Scientist: The target is a response regulatory domain-containing protein: MPGAFGGDPVRLLLVEDHPMVSIALRAAFELVEDIDLVATVGTVAATLATASELRPQVILLDRRLPDGDGIDAIPRLRGVCPESRVLVFTGYATRAMTDRVMAVGGAGLVLKDGMFEDLAAVIRRVAAGQDCFDTTLGH

The starting minibinder is: MSDRLREIIPELRGEVKKEADAIGTPLARADKKRLDDLLDELLAAADDEAKQKEVMQEILDVVNAWEDEFHN

The two are predicted to dock like this:
């Protein structure tokens, strides 16, 4: 028993198209013992393939990818791996963007300009089945 | 924790160098230096939980600042 309860780490897939950004985030997540970053990918196509193979609990998804808007990929991700919950990770958000993520079945949205501890906490909550749209977005 | 960081950081430095060399601009060299400095700080913080939190936050701040640079 793991730490007796809460057990296995959250299995996270990072979707980020810029290699320097993904290297930086990999480094940060190495310090988070209850989150296991199982892979990083940089396109919608790779996300679909990797989610199908690795079946992560949470997909941390950048919206701007070279082969499309990540938000638009959420329905397909839900089709190929229904147990994966998608958390949109973005530099800015609008009410319309948040509504869109909710409408297509995303599990939440978190801003890049927040606290890392809040990002980690949101990942844990989403892995536990909670939807997290309570970020302080531009009003 | 510190053993894990000691294993992974050399790999990450190699990846950083590879990506910066492929881009080949003064901006990419500055980004490499910034990330190399962050990796140094992580390694130095291996046994200091409070410092680890500071460096993780610094990494996220840099990622956010790079958003404009990489997508403009």

Colleague: All structures and binding effects here are computed, not measured.

Scientist: Would the binder's Gly14→Glu variant outcompete the starting design?

Colleague: Plausibly not; they look evenly matched in the predictions. Neither residue keeps a lasting contact with the target, and the starting design remains the incumbent.

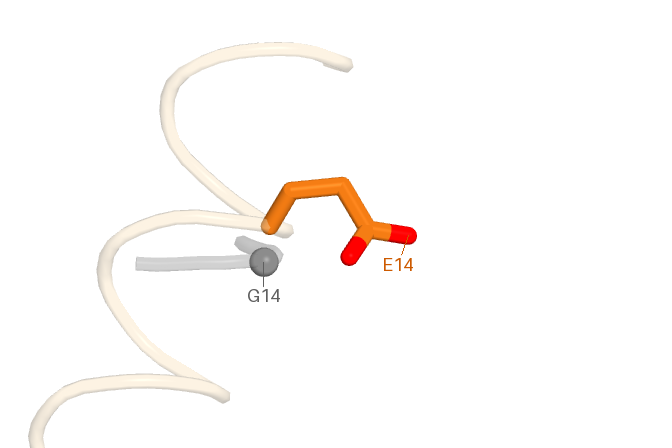
Gly14→Glu, with the old side chain gray and the new orange; target residues, blue in close-ups, are too distant to appear. Here and below, any dashes link polar atoms that lie close in one sampled model; only those that persist from model to model count as bonds in the text.

Scientist: Does Met1→Ala with Leu12→Val make a stronger binder or a weaker one?

Colleague: A far stronger one, as predicted, and it becomes the incumbent. Ala1 gives up the target's Leu31 and Glu33 and only grazes its Glu30. In the first helix, Val12 keeps target Ile23 but leaves Ala27. The binder shifts: its Leu5 moves from target Leu31 to Ala27, and its Ile8 gains Ile23 and Ala27, while its Val16 leaves Ile23 and its Glu15 loses a salt bridge to Arg26. A smaller side chain may let the helix settle better.

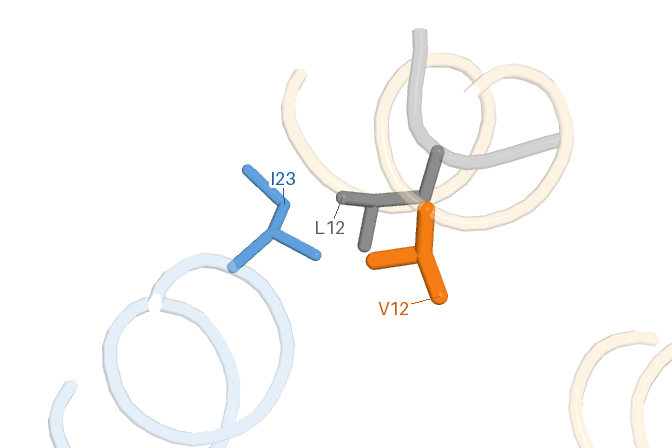
Leu12→Val beside target Ile23, with the old binder laid onto the new pose.

Scientist: Rate Gln52→Trp with Asn64→Glu: helps, hurts, or neutral?

Colleague: It hurts predicted binding badly. Both sit in the third helix. Trp52 still rests on target Leu31, though binder Met56 loses that contact. Glu64 trades a hydrogen bond to the target's Lys112 backbone for a place against its negative Asp113. Repulsion and crowding are both plausible, and I can't separate them.

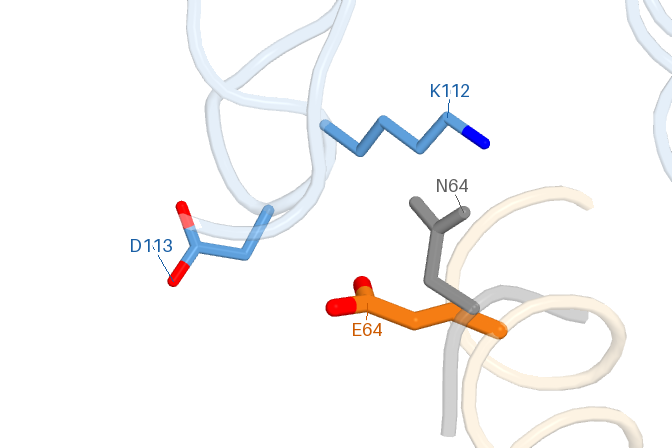
Asn64→Glu with target Lys112 and Asp113.

Scientist: Does Gln57→Trp retain, exceed, or fall short of the incumbent's binding?

Colleague: It is predicted to fall short. Gln57 lies against target Met115 and hydrogen-bonds to the backbone of Phe116. Tryptophan contacts target Phe116 and Glu117 instead, which apparently doesn't repay the lost bond.

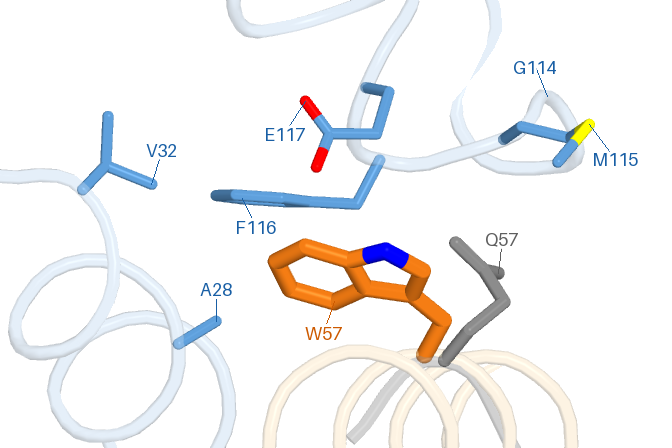
Gln57→Trp near target Met115, Phe116 and Glu117.

Scientist: Which way does Asn64→Phe shift affinity?

Colleague: Neither way; predicted affinity is about unchanged. The ring reaches the target's Val21, Leu25, Phe89 and Lys112 but sacrifices the backbone hydrogen bond, so gain and loss may cancel. The incumbent keeps Asn64.

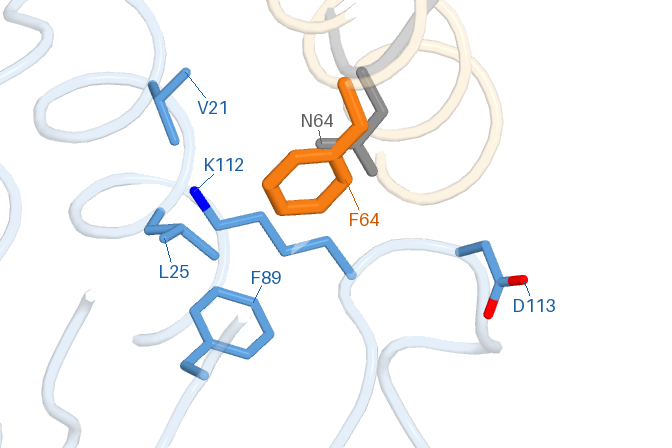
Asn64→Phe among target Val21, Leu25, Phe89 and Lys112.

Scientist: Is Ile8→Leu with Met56→Ser worth synthesizing for tighter binding?

Colleague: No, it is expected to bind worse. Leu8 keeps target Arg26 and Ala27 but loses Ile23. In the third helix, Met56 covers target Ala27, Ala28 and Leu31, whereas serine hardly reaches the last two. Either loss of nonpolar contact could be responsible.

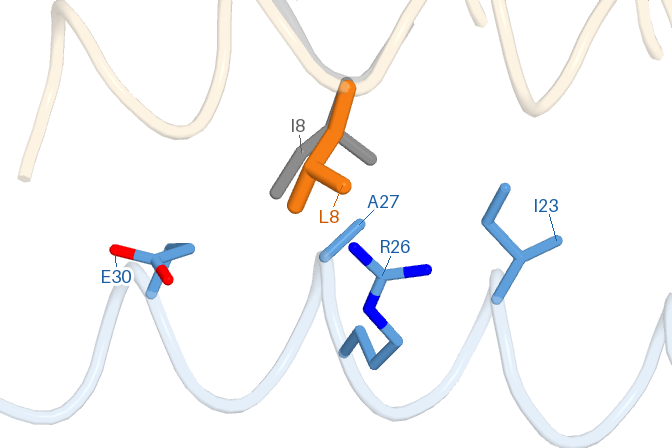
Ile8→Leu with target Ile23, Arg26, Ala27 and Glu30.

Scientist: Would Arg4→Lys outcompete the incumbent?

Colleague: Plausibly not; their modelled binding is similar. Both put a long, positive side chain from the first helix against target Glu30.

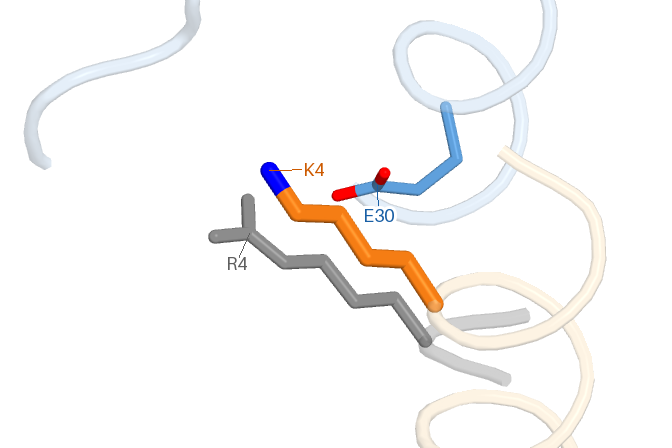
Arg4→Lys beside target Glu30.

Scientist: Which better describes the Ala1→Met variant: stronger or weaker?

Colleague: Stronger, by prediction, making it the new incumbent. The restored methionine has no stable contact, but binder Leu5 regains target Leu31, so the effect may be indirect. Only Leu12→Val now differs from the start, which points to valine as the source of the earlier gain.

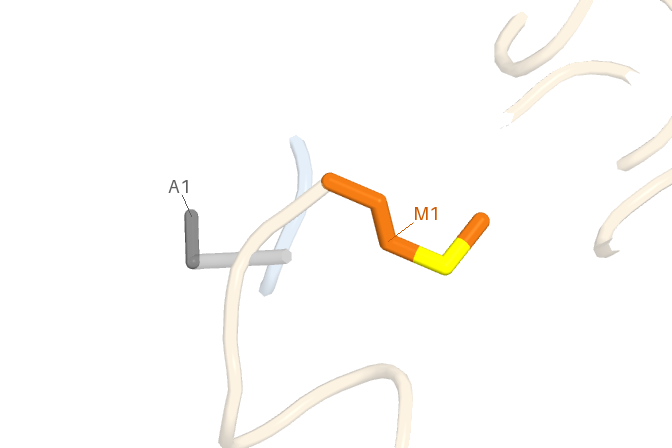
Ala1→Met, with the old binder laid onto the new pose and no target residue near enough to draw.

Scientist: How do you rate Leu5→Gly with Glu67→Gln?

Colleague: It hurts computed binding. Leu5 spans target Ala27, Glu30 and Leu31; glycine just brushes Glu30 and tends to loosen helices. Late in the third helix, Gln67 keeps target His18 and Val21 and escapes repulsion from Glu16 and Asp62, but forfeits the salt bridge to Lys112. Either change could carry the cost.

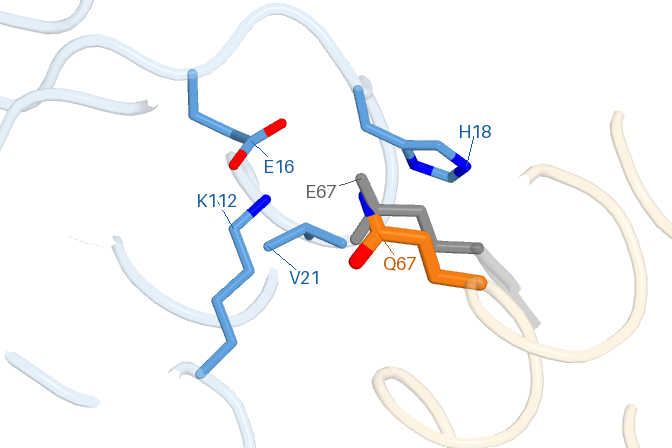
Glu67→Gln with target Glu16, His18, Val21 and Lys112.

Scientist: Does Asp31→Met with Asn64→Phe retain, exceed, or fall short of the incumbent's binding?

Colleague: It exceeds it in the predictions, and both changes carry forward. Phe64 again exchanges the hydrogen bond for the target's Val21, Leu25, Phe89 and Lys112. Binder Ser2 gains a hydrogen bond to target Glu30, and binder Leu60 reaches target Ala28. Phenylalanine alone is neutral on the earlier incumbent, so Met31, in the binder's second helix, may contribute. Contacts don't show how, since neither residue there steadily touches the target.

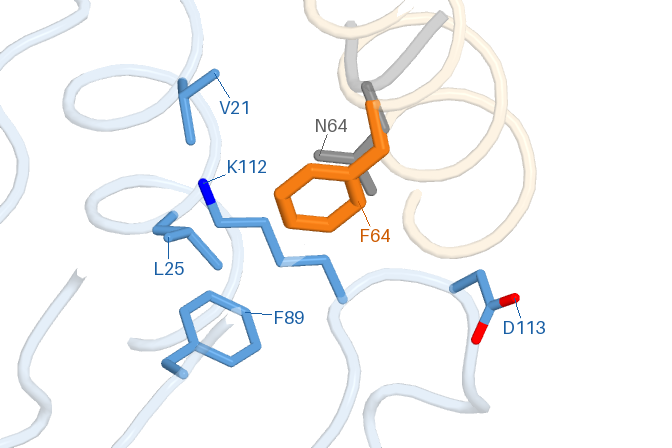
Asn64→Phe with target Val21, Leu25, Phe89, Lys112 and Asp113.

Scientist: Predict the direction in which His71→Glu shifts affinity.

Colleague: Neither direction; expect about the same affinity. Both residues lean on target His18 from the binder's tail, suggesting that this contact doesn't need a ring.

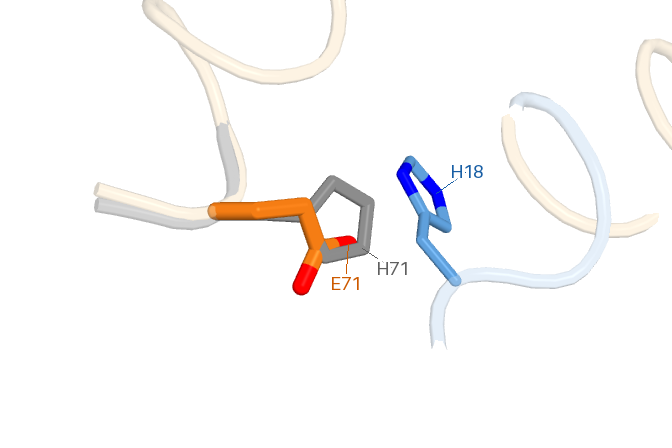
His71→Glu beside target His18.

Scientist: Is Arg4→Ala worth making if I want tighter binding?

Colleague: Probably not; predicted binding looks unchanged. In this incumbent Arg4 forms a salt bridge with target Glu30. Alanine still touches that residue, and the bridge seems dispensable.

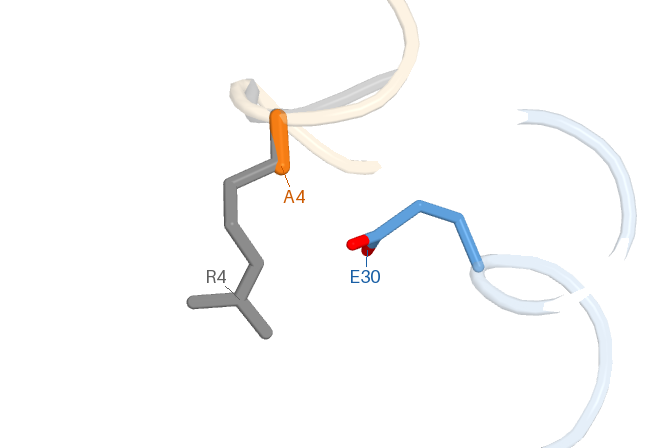
Arg4→Ala beside target Glu30.

Scientist: Would Glu11→Leu with Glu15→Tyr outcompete the incumbent?

Colleague: Plausibly not; they are predicted to be level. Leu11 swaps a salt bridge to target Arg26 for contact with Ile23, while Tyr15 covers the target's Pro19, Met20 and Ile23 just as glutamate does. Extra nonpolar surface on the first helix may merely offset the lost bridge.

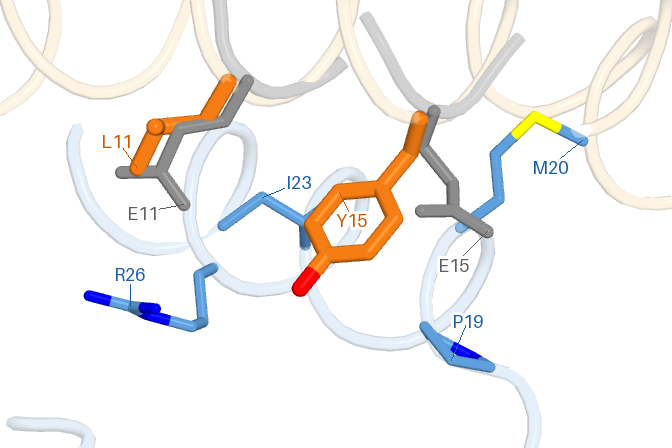
Glu11→Leu and Glu15→Tyr with target Pro19, Met20, Ile23 and Arg26.

Scientist: Is the His71→Asn variant a stronger binder or a weaker one?

Colleague: Neither; it is modelled as equivalent. Asparagine stays against target His18 and adds a hydrogen bond to it, perhaps worth little where water competes.

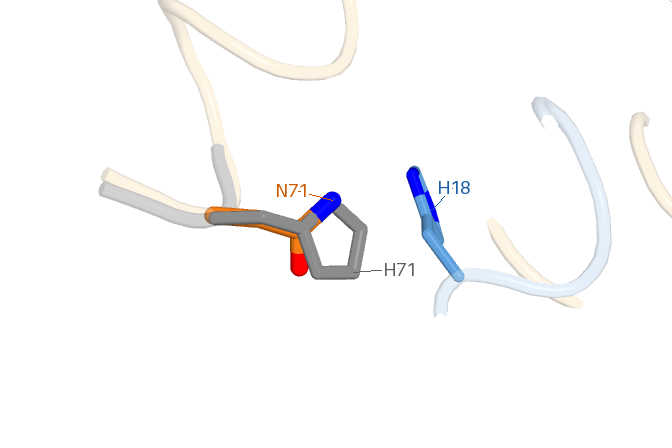
His71→Asn beside target His18.

Scientist: Rate Phe64→Trp: helps, hurts, or neutral?

Colleague: Neutral, by prediction. Tryptophan keeps phenylalanine's partners and adds target Asp113. Binder Gln57 gains a hydrogen bond to the target's Gly114 backbone, while binder Leu60 loses target Ala28. The site seems to accept a larger ring without rewarding it.

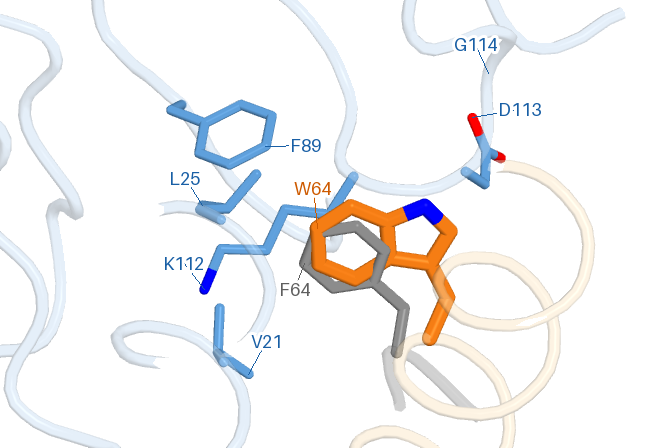
Phe64→Trp among target Val21, Leu25, Phe89, Lys112, Asp113 and Gly114.

Scientist: Does Arg4→Glu with Leu5→Phe retain, exceed, or fall short of the incumbent's binding?

Colleague: Its computed binding falls short. Glu4 replaces the salt bridge to target Glu30 with a like charge, and binder Ser2 loses its hydrogen bond there. Phe5 keeps leucine's partners. That makes repulsion a reasonable suspect, though the ring's bulk could also matter.

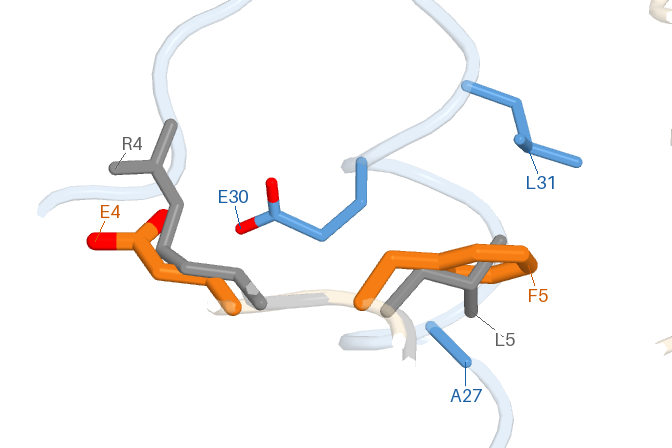
Arg4→Glu and Leu5→Phe with target Ala27, Glu30 and Leu31.

Scientist: Which way does Arg4→Pro move affinity?

Colleague: Neither way, according to the predictions. Proline touches target Glu30 without the salt bridge. Hydrogen bonds from binder Ser2 to target Glu30 and binder Asn72 to target Arg64 disappear, while binder His71 gains one to target His18. Proline is probably tolerated because the helix is only beginning here.

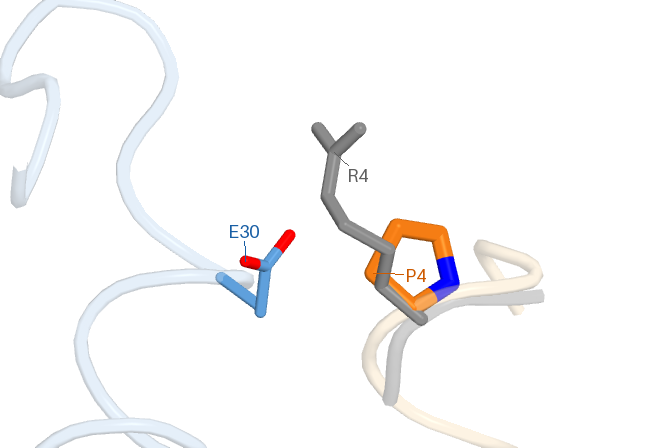
Arg4→Pro beside target Glu30.

Scientist: Is Glu67→Ser with His71→Asn worth synthesizing for tighter binding?

Colleague: Probably not; expected binding is about the same. Both new residues hydrogen-bond to target His18. Ser67 loses the target's Val21 and the Lys112 salt bridge, but also removes a negative charge near its Glu16 and Asp62. Those effects may balance.

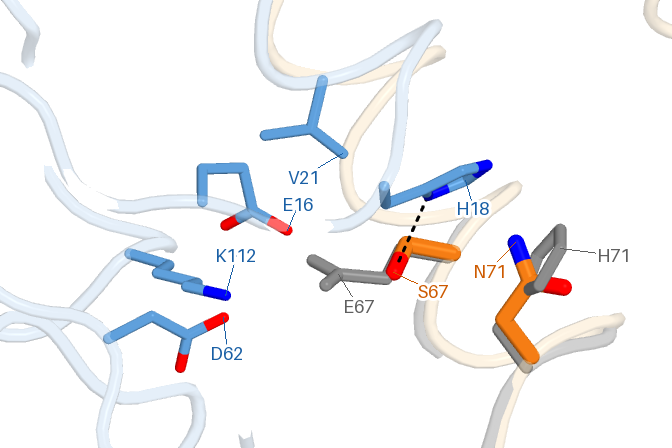
Glu67→Ser and His71→Asn with target Glu16, His18, Val21, Asp62 and Lys112.

Scientist: Which design is best overall?

Colleague: The one carrying Leu12→Val, Asp31→Met and Asn64→Phe, predicted to bind far better than the start: MSDRLREIIPEVRGEVKKEADAIGTPLARAMKKRLDDLLDELLAAADDEAKQKEVMQEILDVVFAWEDEFHN

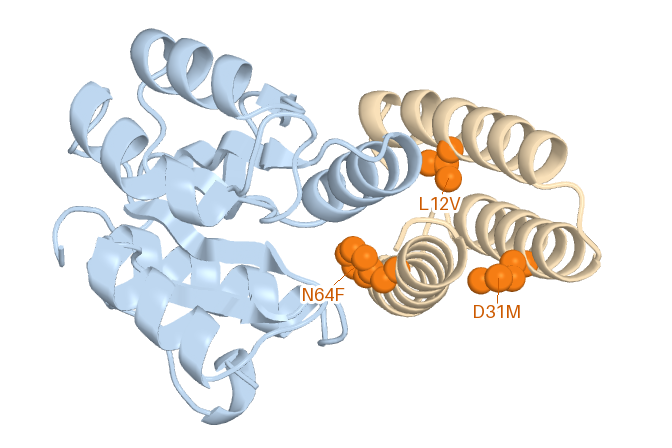
The final complex, with the target pale blue, the binder pale orange and side chains that differ from the start as orange spheres.

Scientist: What does this target want from a binder?

Colleague: The predictions favor nonpolar cover along the target helix from Met20 to Leu31, supplied by the binder's Leu5, Ile8, Val12, Met56, Leu60 and Val63. The clearest preference is for valine over leucine at binder position 12. An aromatic at 64 fits against target Val21, Leu25 and Phe89, though a gain appears only alongside binder Met31. They also favor keeping the binder's Met1, and its Gln57 for the backbone hydrogen bond. Binder positions 4 and 71 tolerate several side chains.

They argue against tryptophan at binder position 57. Less certainly, because those changes come in pairs, they disfavor stripping the side chains at 5 and 56, or placing acids at 4 and 64, next to the target's Glu30 and Asp113.